Reading a nanobody interface on a DjlA domain protein

The target is a protein from a marine metagenome that contains the N-terminal domain of the co-chaperone DjlA. The binding site is mostly helical, with nonpolar I63 and I66 among polar and charged neighbors, and a loop supplies a leucine, L30.

Target sequence: MVKNNQNEIDWIDHYGFILVAYAHMTDWYLADSELQVISEKMEFLLSSSNQPYESDQVAQKLIKVISRYESYKKEGDKMEALFKSCTTLNNEPWFDNLASALLLENLAEIAEADRKIEKTEIQFLKNIADVFGVSPPRI

Starting nanobody: EVQLVESGGGQVETGGSLRLSCQASGSDLEDLIVAWFRQRPGKEREFVATIGIYGGYTTYGSSVKGRFTISRDNAKSTVYLQMNSLKPEDTAVYYCYAVEGDDDSWGQGTQVTVSS

All structures here are modeled, and the effects on binding are estimates that no experiment has tested. Numbering runs sequentially along each chain, without an antibody scheme. Replacements are always in the nanobody, and each design is compared with the reference, the best design so far.

We begin with I53M+Y57I in CDR2, where I53 rests against target E70 and Y57 against target L30, L35 and I66. The predicted effect is large and positive, and this becomes the reference. Both new residues make backbone hydrogen bonds with target E70, while I57 contacts target H24, L30, I66 and Y69. A compact nonpolar side chain may seat better there than tyrosine, though the two replacements share the credit.

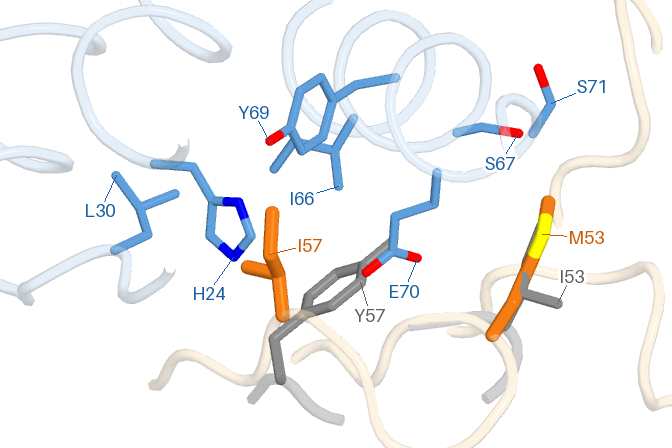
I53M+Y57I near target H24, L30, I66 and E70, with the old binder overlaid on the new pose, old side chains gray, new ones orange and target residues blue. Throughout, dashed lines are the polar contacts of just the one model drawn; some don't hold up in repeat predictions, and the text doesn't count them.

In T50E+M53R, the threonine only grazes target I63 and the methionine lies against target E70. This design is far less likely to bind, by the model, and cannot be placed reliably. Arginine might have paired with target E70, but burying a glutamate near target I63 could be costly.

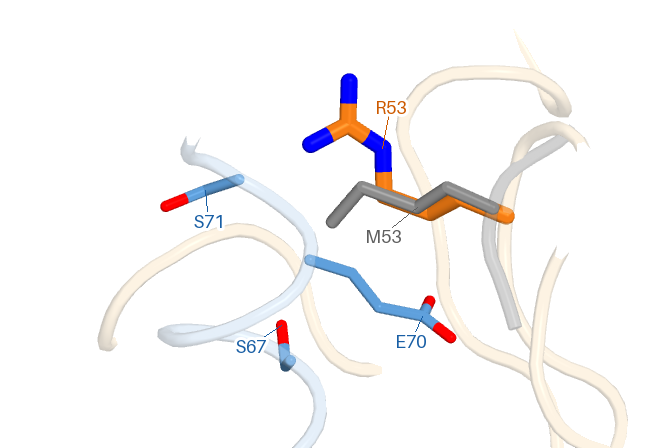
M53R with target S67, E70 and S71.

I33V+Y54D+D102Q alters every CDR. I33 sits against target I63, I66 and S67, Y54 brushes target K73, and D102 has no lasting partner. The predicted effect is positive, so all three are carried forward. V33 keeps the same neighbors, Q102 skims the target around I9, and V99 regains contact with target I63. D54 lies near the like-charged target E70, so the gain has no clear explanation.

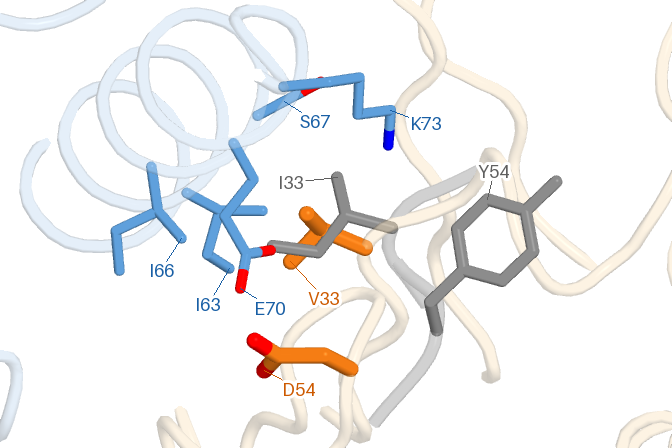
I33V and Y54D with target I63, I66, S67, E70 and K73.

V99I+D104N changes CDR3, where V99 meets target I63, K64 and S67, and D104 forms a salt bridge with target K64. The predicted effect is negative. I99 keeps those neighbors, but N104 disengages and framework W106 leaves target Q60. The bulkier isoleucine may nudge the loop out of place, though neither replacement is tested alone.

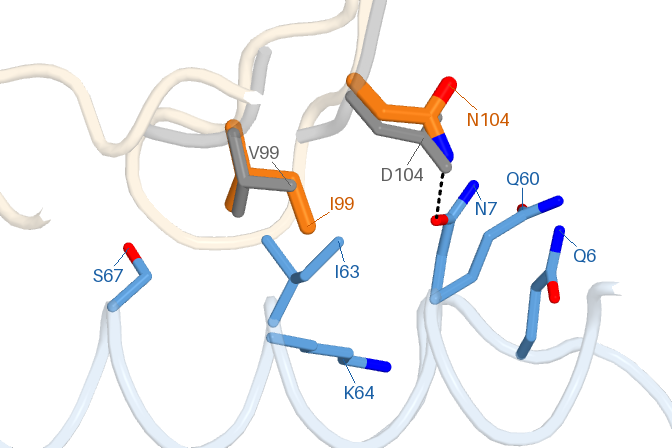
V99I and D104N with target Q60, I63, K64 and S67.

D28P+V34M replaces two CDR1 residues with no steady hold on the target. Predicted binding is essentially unchanged, and the reference stays. The new residues make no lasting contact either, which probably explains the indifference.

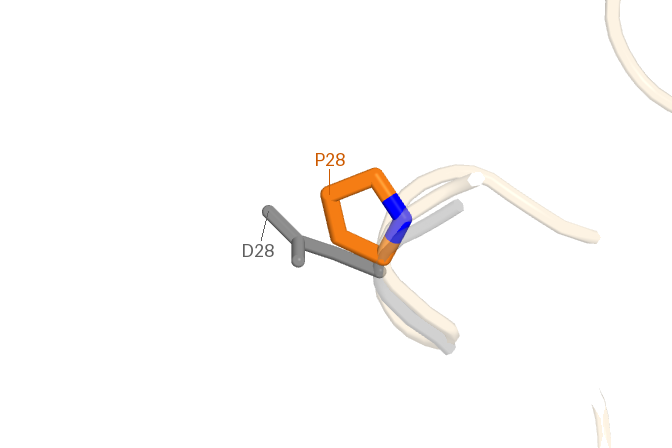
D28P, with no target residue near enough to draw.

D54K+V99I replaces the aspartate near target E70 and the valine against target I63, K64 and S67. The model finds it much less likely to bind. K54 ends up near target K73, trading one like-charge pairing for another, and T59 loses its hydrogen bond to target D32. I99 again keeps its neighbors, but may fit them less comfortably.

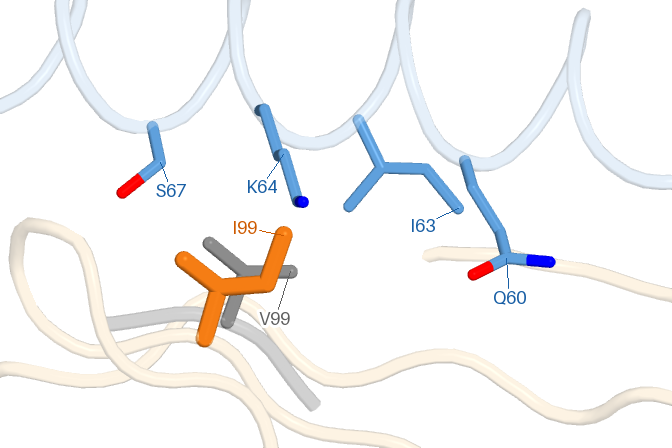
V99I with target Q60, I63, K64 and S67.

V33G+I57K+Y97W involves V33, against target I63, I66 and S67; I57, against target H24, L30, I66 and E70; and Y97, against target Q60 and I63. The predicted effect is strongly negative, with no dependable binding position. Glycine removes a nonpolar side chain and lysine brings charge to a greasy patch, so several causes are plausible.

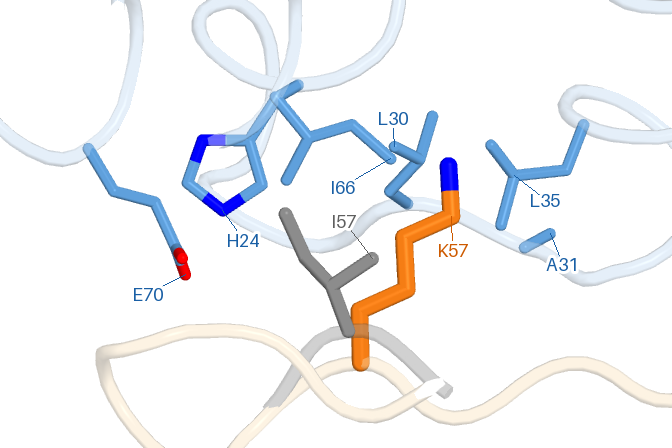
I57K, overlaid on the earlier design's pose, with target H24, L30, L35, I66 and E70.

I57V+Y97R shortens the isoleucine beside target L30 and I66 and replaces the ring beside target Q60 and I63. This design is far less likely to bind, by the model, which finds no settled arrangement. Weakening two nonpolar contacts at once may be too much.

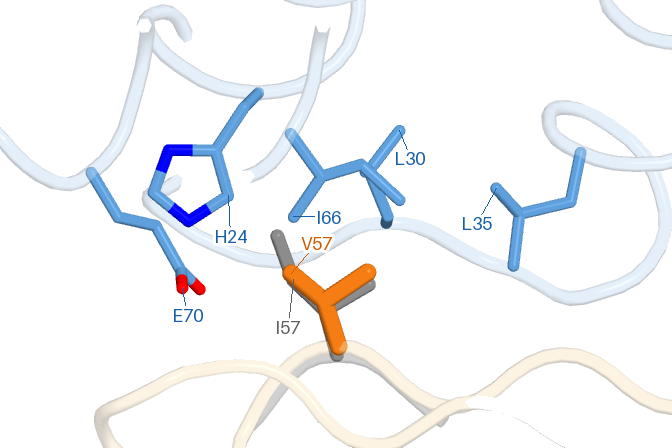
I57V with target H24, L30, L35, I66 and E70.

In G101L+D104E, the glycine makes a backbone hydrogen bond with target S67 and the aspartate pairs with target K64. The predicted effect is neutral, and neither replacement is kept. Both interactions survive, presumably because the backbone bond needs no particular side chain and glutamate retains the charge.

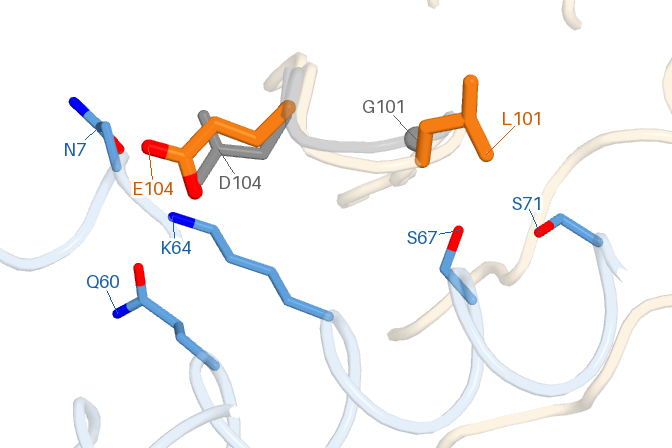
G101L and D104E with target Q60, K64 and S67.

Y97V+V99H+E100L changes the two CDR3 residues lying against target I63, plus a glutamate that brushes target S67. The predicted effect is large and negative, and the complex is too uncertain to read. A smaller residue at 97 and a polar ring at 99 may together leave target I63 poorly covered.

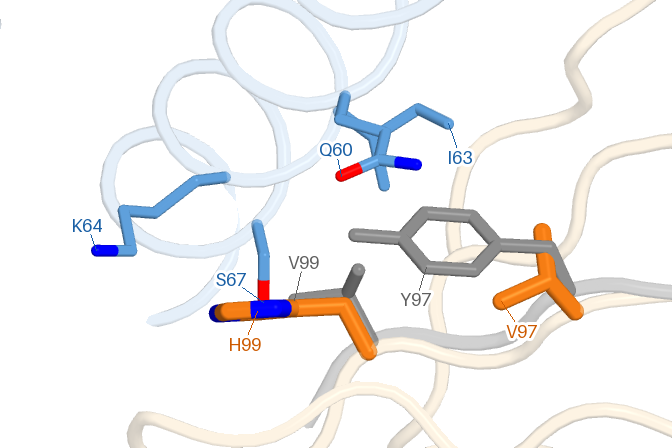
Y97V and V99H with target Q60, I63, K64 and S67.

G52F+V99I+G101N replaces a glycine grazing target E70, the valine beside target I63, and the glycine bonded to target S67. By the model, binding is much less likely. F52 reaches target I66 and E70, but V33 and I57 both lose target I66, I57 also loses target L30, and N101 drifts free. The new ring may displace better contacts than it makes.

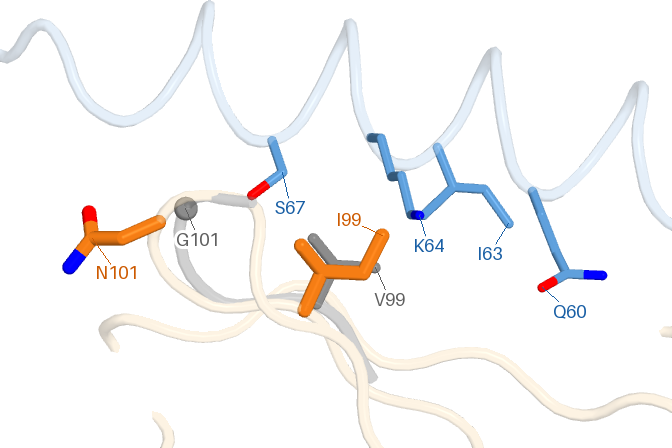
V99I and G101N with target Q60, I63, K64 and S67.

In T50I+I57P, T50 lightly touches target I63 and I57 spans target H24, L30, I66 and E70. The predicted effect is negative. I50 makes firmer contact with target I63, but P57 keeps only target L30. Proline's short reach and constrained backbone probably cost more than I50 adds.

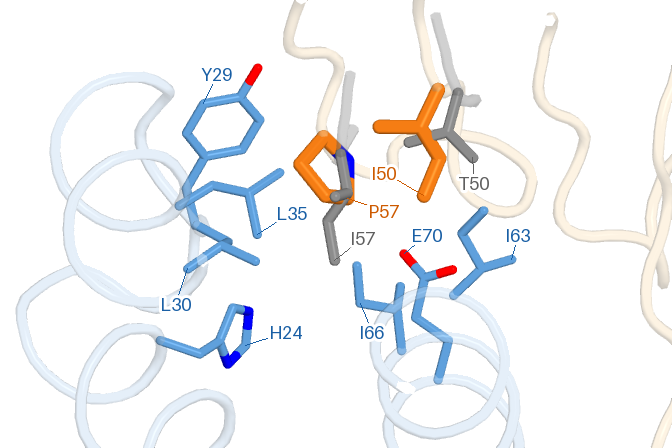
T50I and I57P with target H24, L30, I63, I66 and E70.

M53S+T58S+Y97H shrinks M53, against target S67 and E70; T58, just brushing target D32 and L35; and Y97, against target Q60 and I63. The design is less likely to bind, by the model. S53 hydrogen-bonds to target E70 but loses methionine's packing, S58 stays peripheral, H97 gives up target Q60, and D104 loses its salt bridge. The added polar bond apparently cannot repay these losses.

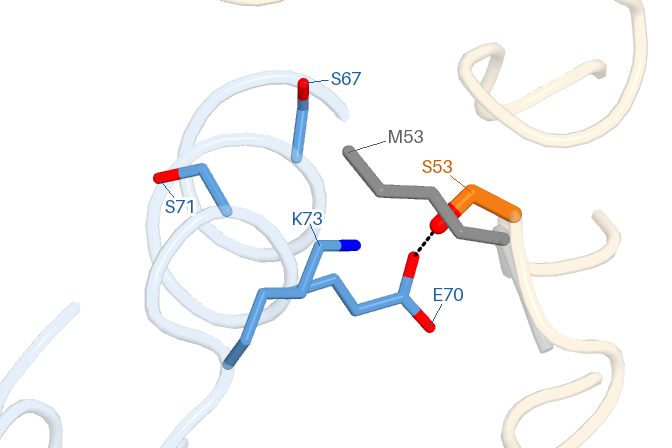
M53S with target S67, E70, S71 and K73.

D54E+Y97K lengthens the acid near target E70 and replaces the tyrosine against target Q60 and I63. Predicted binding stays about level, so the reference stands. E54 has no steady contact, and K97 hydrogen-bonds to target Q60. That bond and the relief of repulsion at 54 may offset the lost ring.

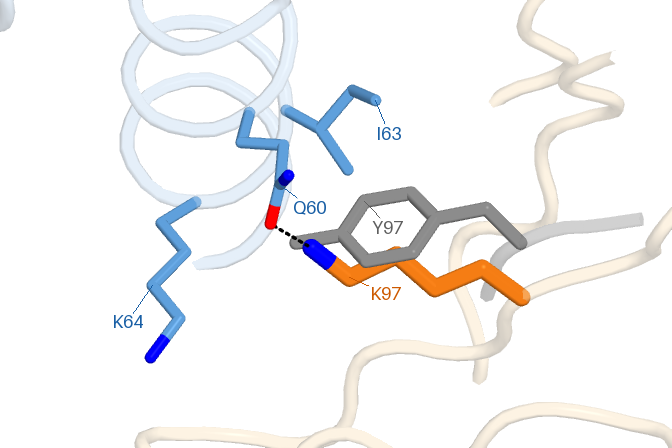
Y97K with target Q60, I63 and K64.

G55P+G56R replaces two CDR2 glycines that have no lasting target contact. The predicted effect is positive, and this is the new reference. P55 still has no partner, and R56 only brushes target W28, Y29 and L30. Elsewhere, D54 exchanges its repulsion with target E70 for a backbone hydrogen bond, T59 bonds to target Q36 and A35 meets target I63, although I57 leaves target I66. Replacing flexible glycines may hold the loop in a more suitable shape.

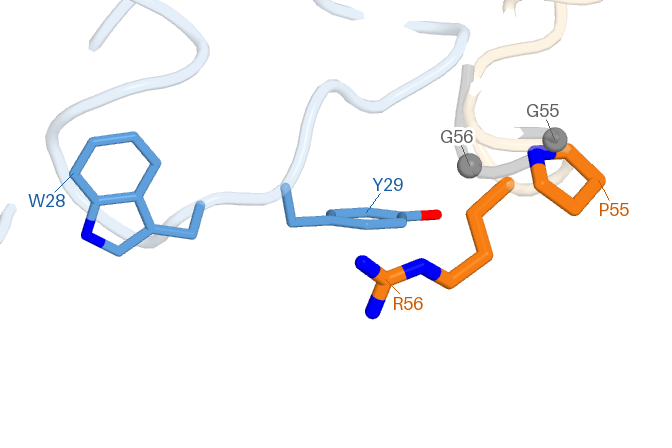
G55P and G56R with target W28 and Y29.

G52R+I57Y enlarges the glycine grazing target E70 and restores tyrosine where isoleucine meets target L30 and E70. The predicted effect is strongly negative. R52 forms a salt bridge with target E70 and reaches target L30 and I66, yet Y57 shifts to target Y29, V33 loses target I66, and A35 and T50 lose target I63. The added bulk seems to pry the central contacts apart.

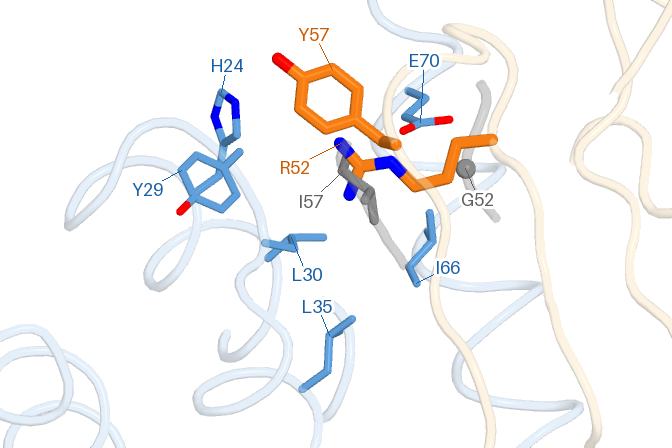
G52R and I57Y with target Y29, L30, I66 and E70.

G52W+Y97L replaces the same glycine, along with the tyrosine beside target Q60 and I63. This design is less likely to bind, by the model. W52 spreads across target V20, H24, L30, I66, Y69 and E70, but L97 only skims its neighbors, and A35 and F47 lose target I63. Broad new contact probably cannot make up for uncovering that residue.

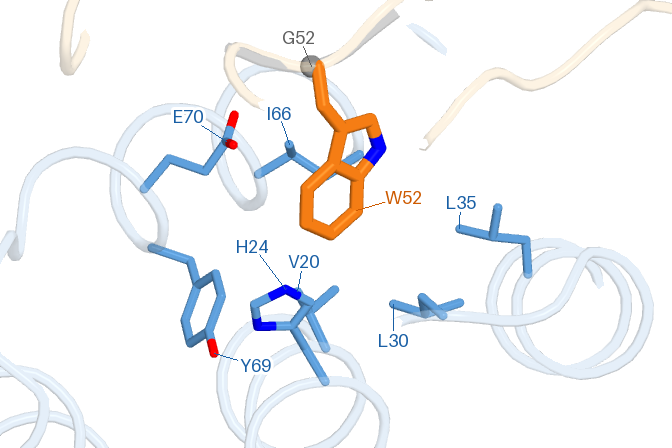
G52W with target V20, H24, L30, I66, Y69 and E70.

G101N+D104A changes the glycine bonded to target S67 and the aspartate paired with target K64. The predicted effect is negligible, and the reference stays. Both interactions fade to light touches, and Q102 leaves target I9, suggesting that this end of CDR3 contributes little. That also casts suspicion on V99I in the earlier design V99I+D104N.

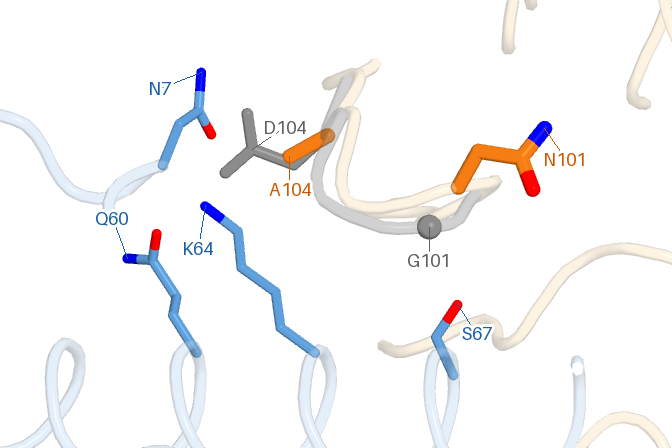
G101N and D104A with target Q60, K64 and S67.

The best design overall carries I33V+I53M+Y54D+G55P+G56R+Y57I+D102Q. It is far more likely to bind than the start, by the model, and its interface is predicted with confidence.

Final nanobody: EVQLVESGGGQVETGGSLRLSCQASGSDLEDLVVAWFRQRPGKEREFVATIGMDPRITTYGSSVKGRFTISRDNAKSTVYLQMNSLKPEDTAVYYCYAVEGQDDSWGQGTQVTVSS

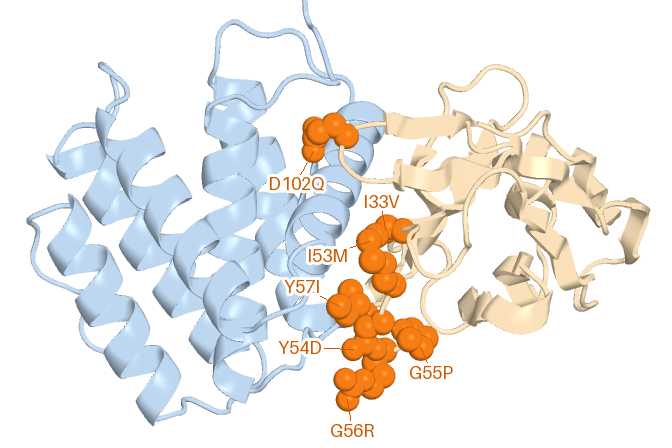
The final complex, target pale blue and nanobody pale orange, with side chains that differ from the start as orange spheres.

The predictions favor a close nonpolar cover over target I63, supplied by nanobody V33, A35, F37, F47, T50, Y97 and V99. Valine is preferred at 99, where every design with isoleucine loses ground, though never with that change alone. Tyrosine is the safest choice at 97, with lysine tolerated alongside D54E. In CDR2, the model favors M53 against target E70, I57 against target L30, and P55 with R56 between them. Around the edge, nanobody T59, Y60 and K65 offer polar partners to target D32 and Q36, and R45 pairs with target D56, while positions 101 and 104 are permissive.

The predictions argue against bulk at nanobody position 52 and against charged side chains at 50 or 57, though each was tried only alongside other replacements. Above all, they disfavor buying a new salt bridge or ring contact at the expense of the fit around target I63.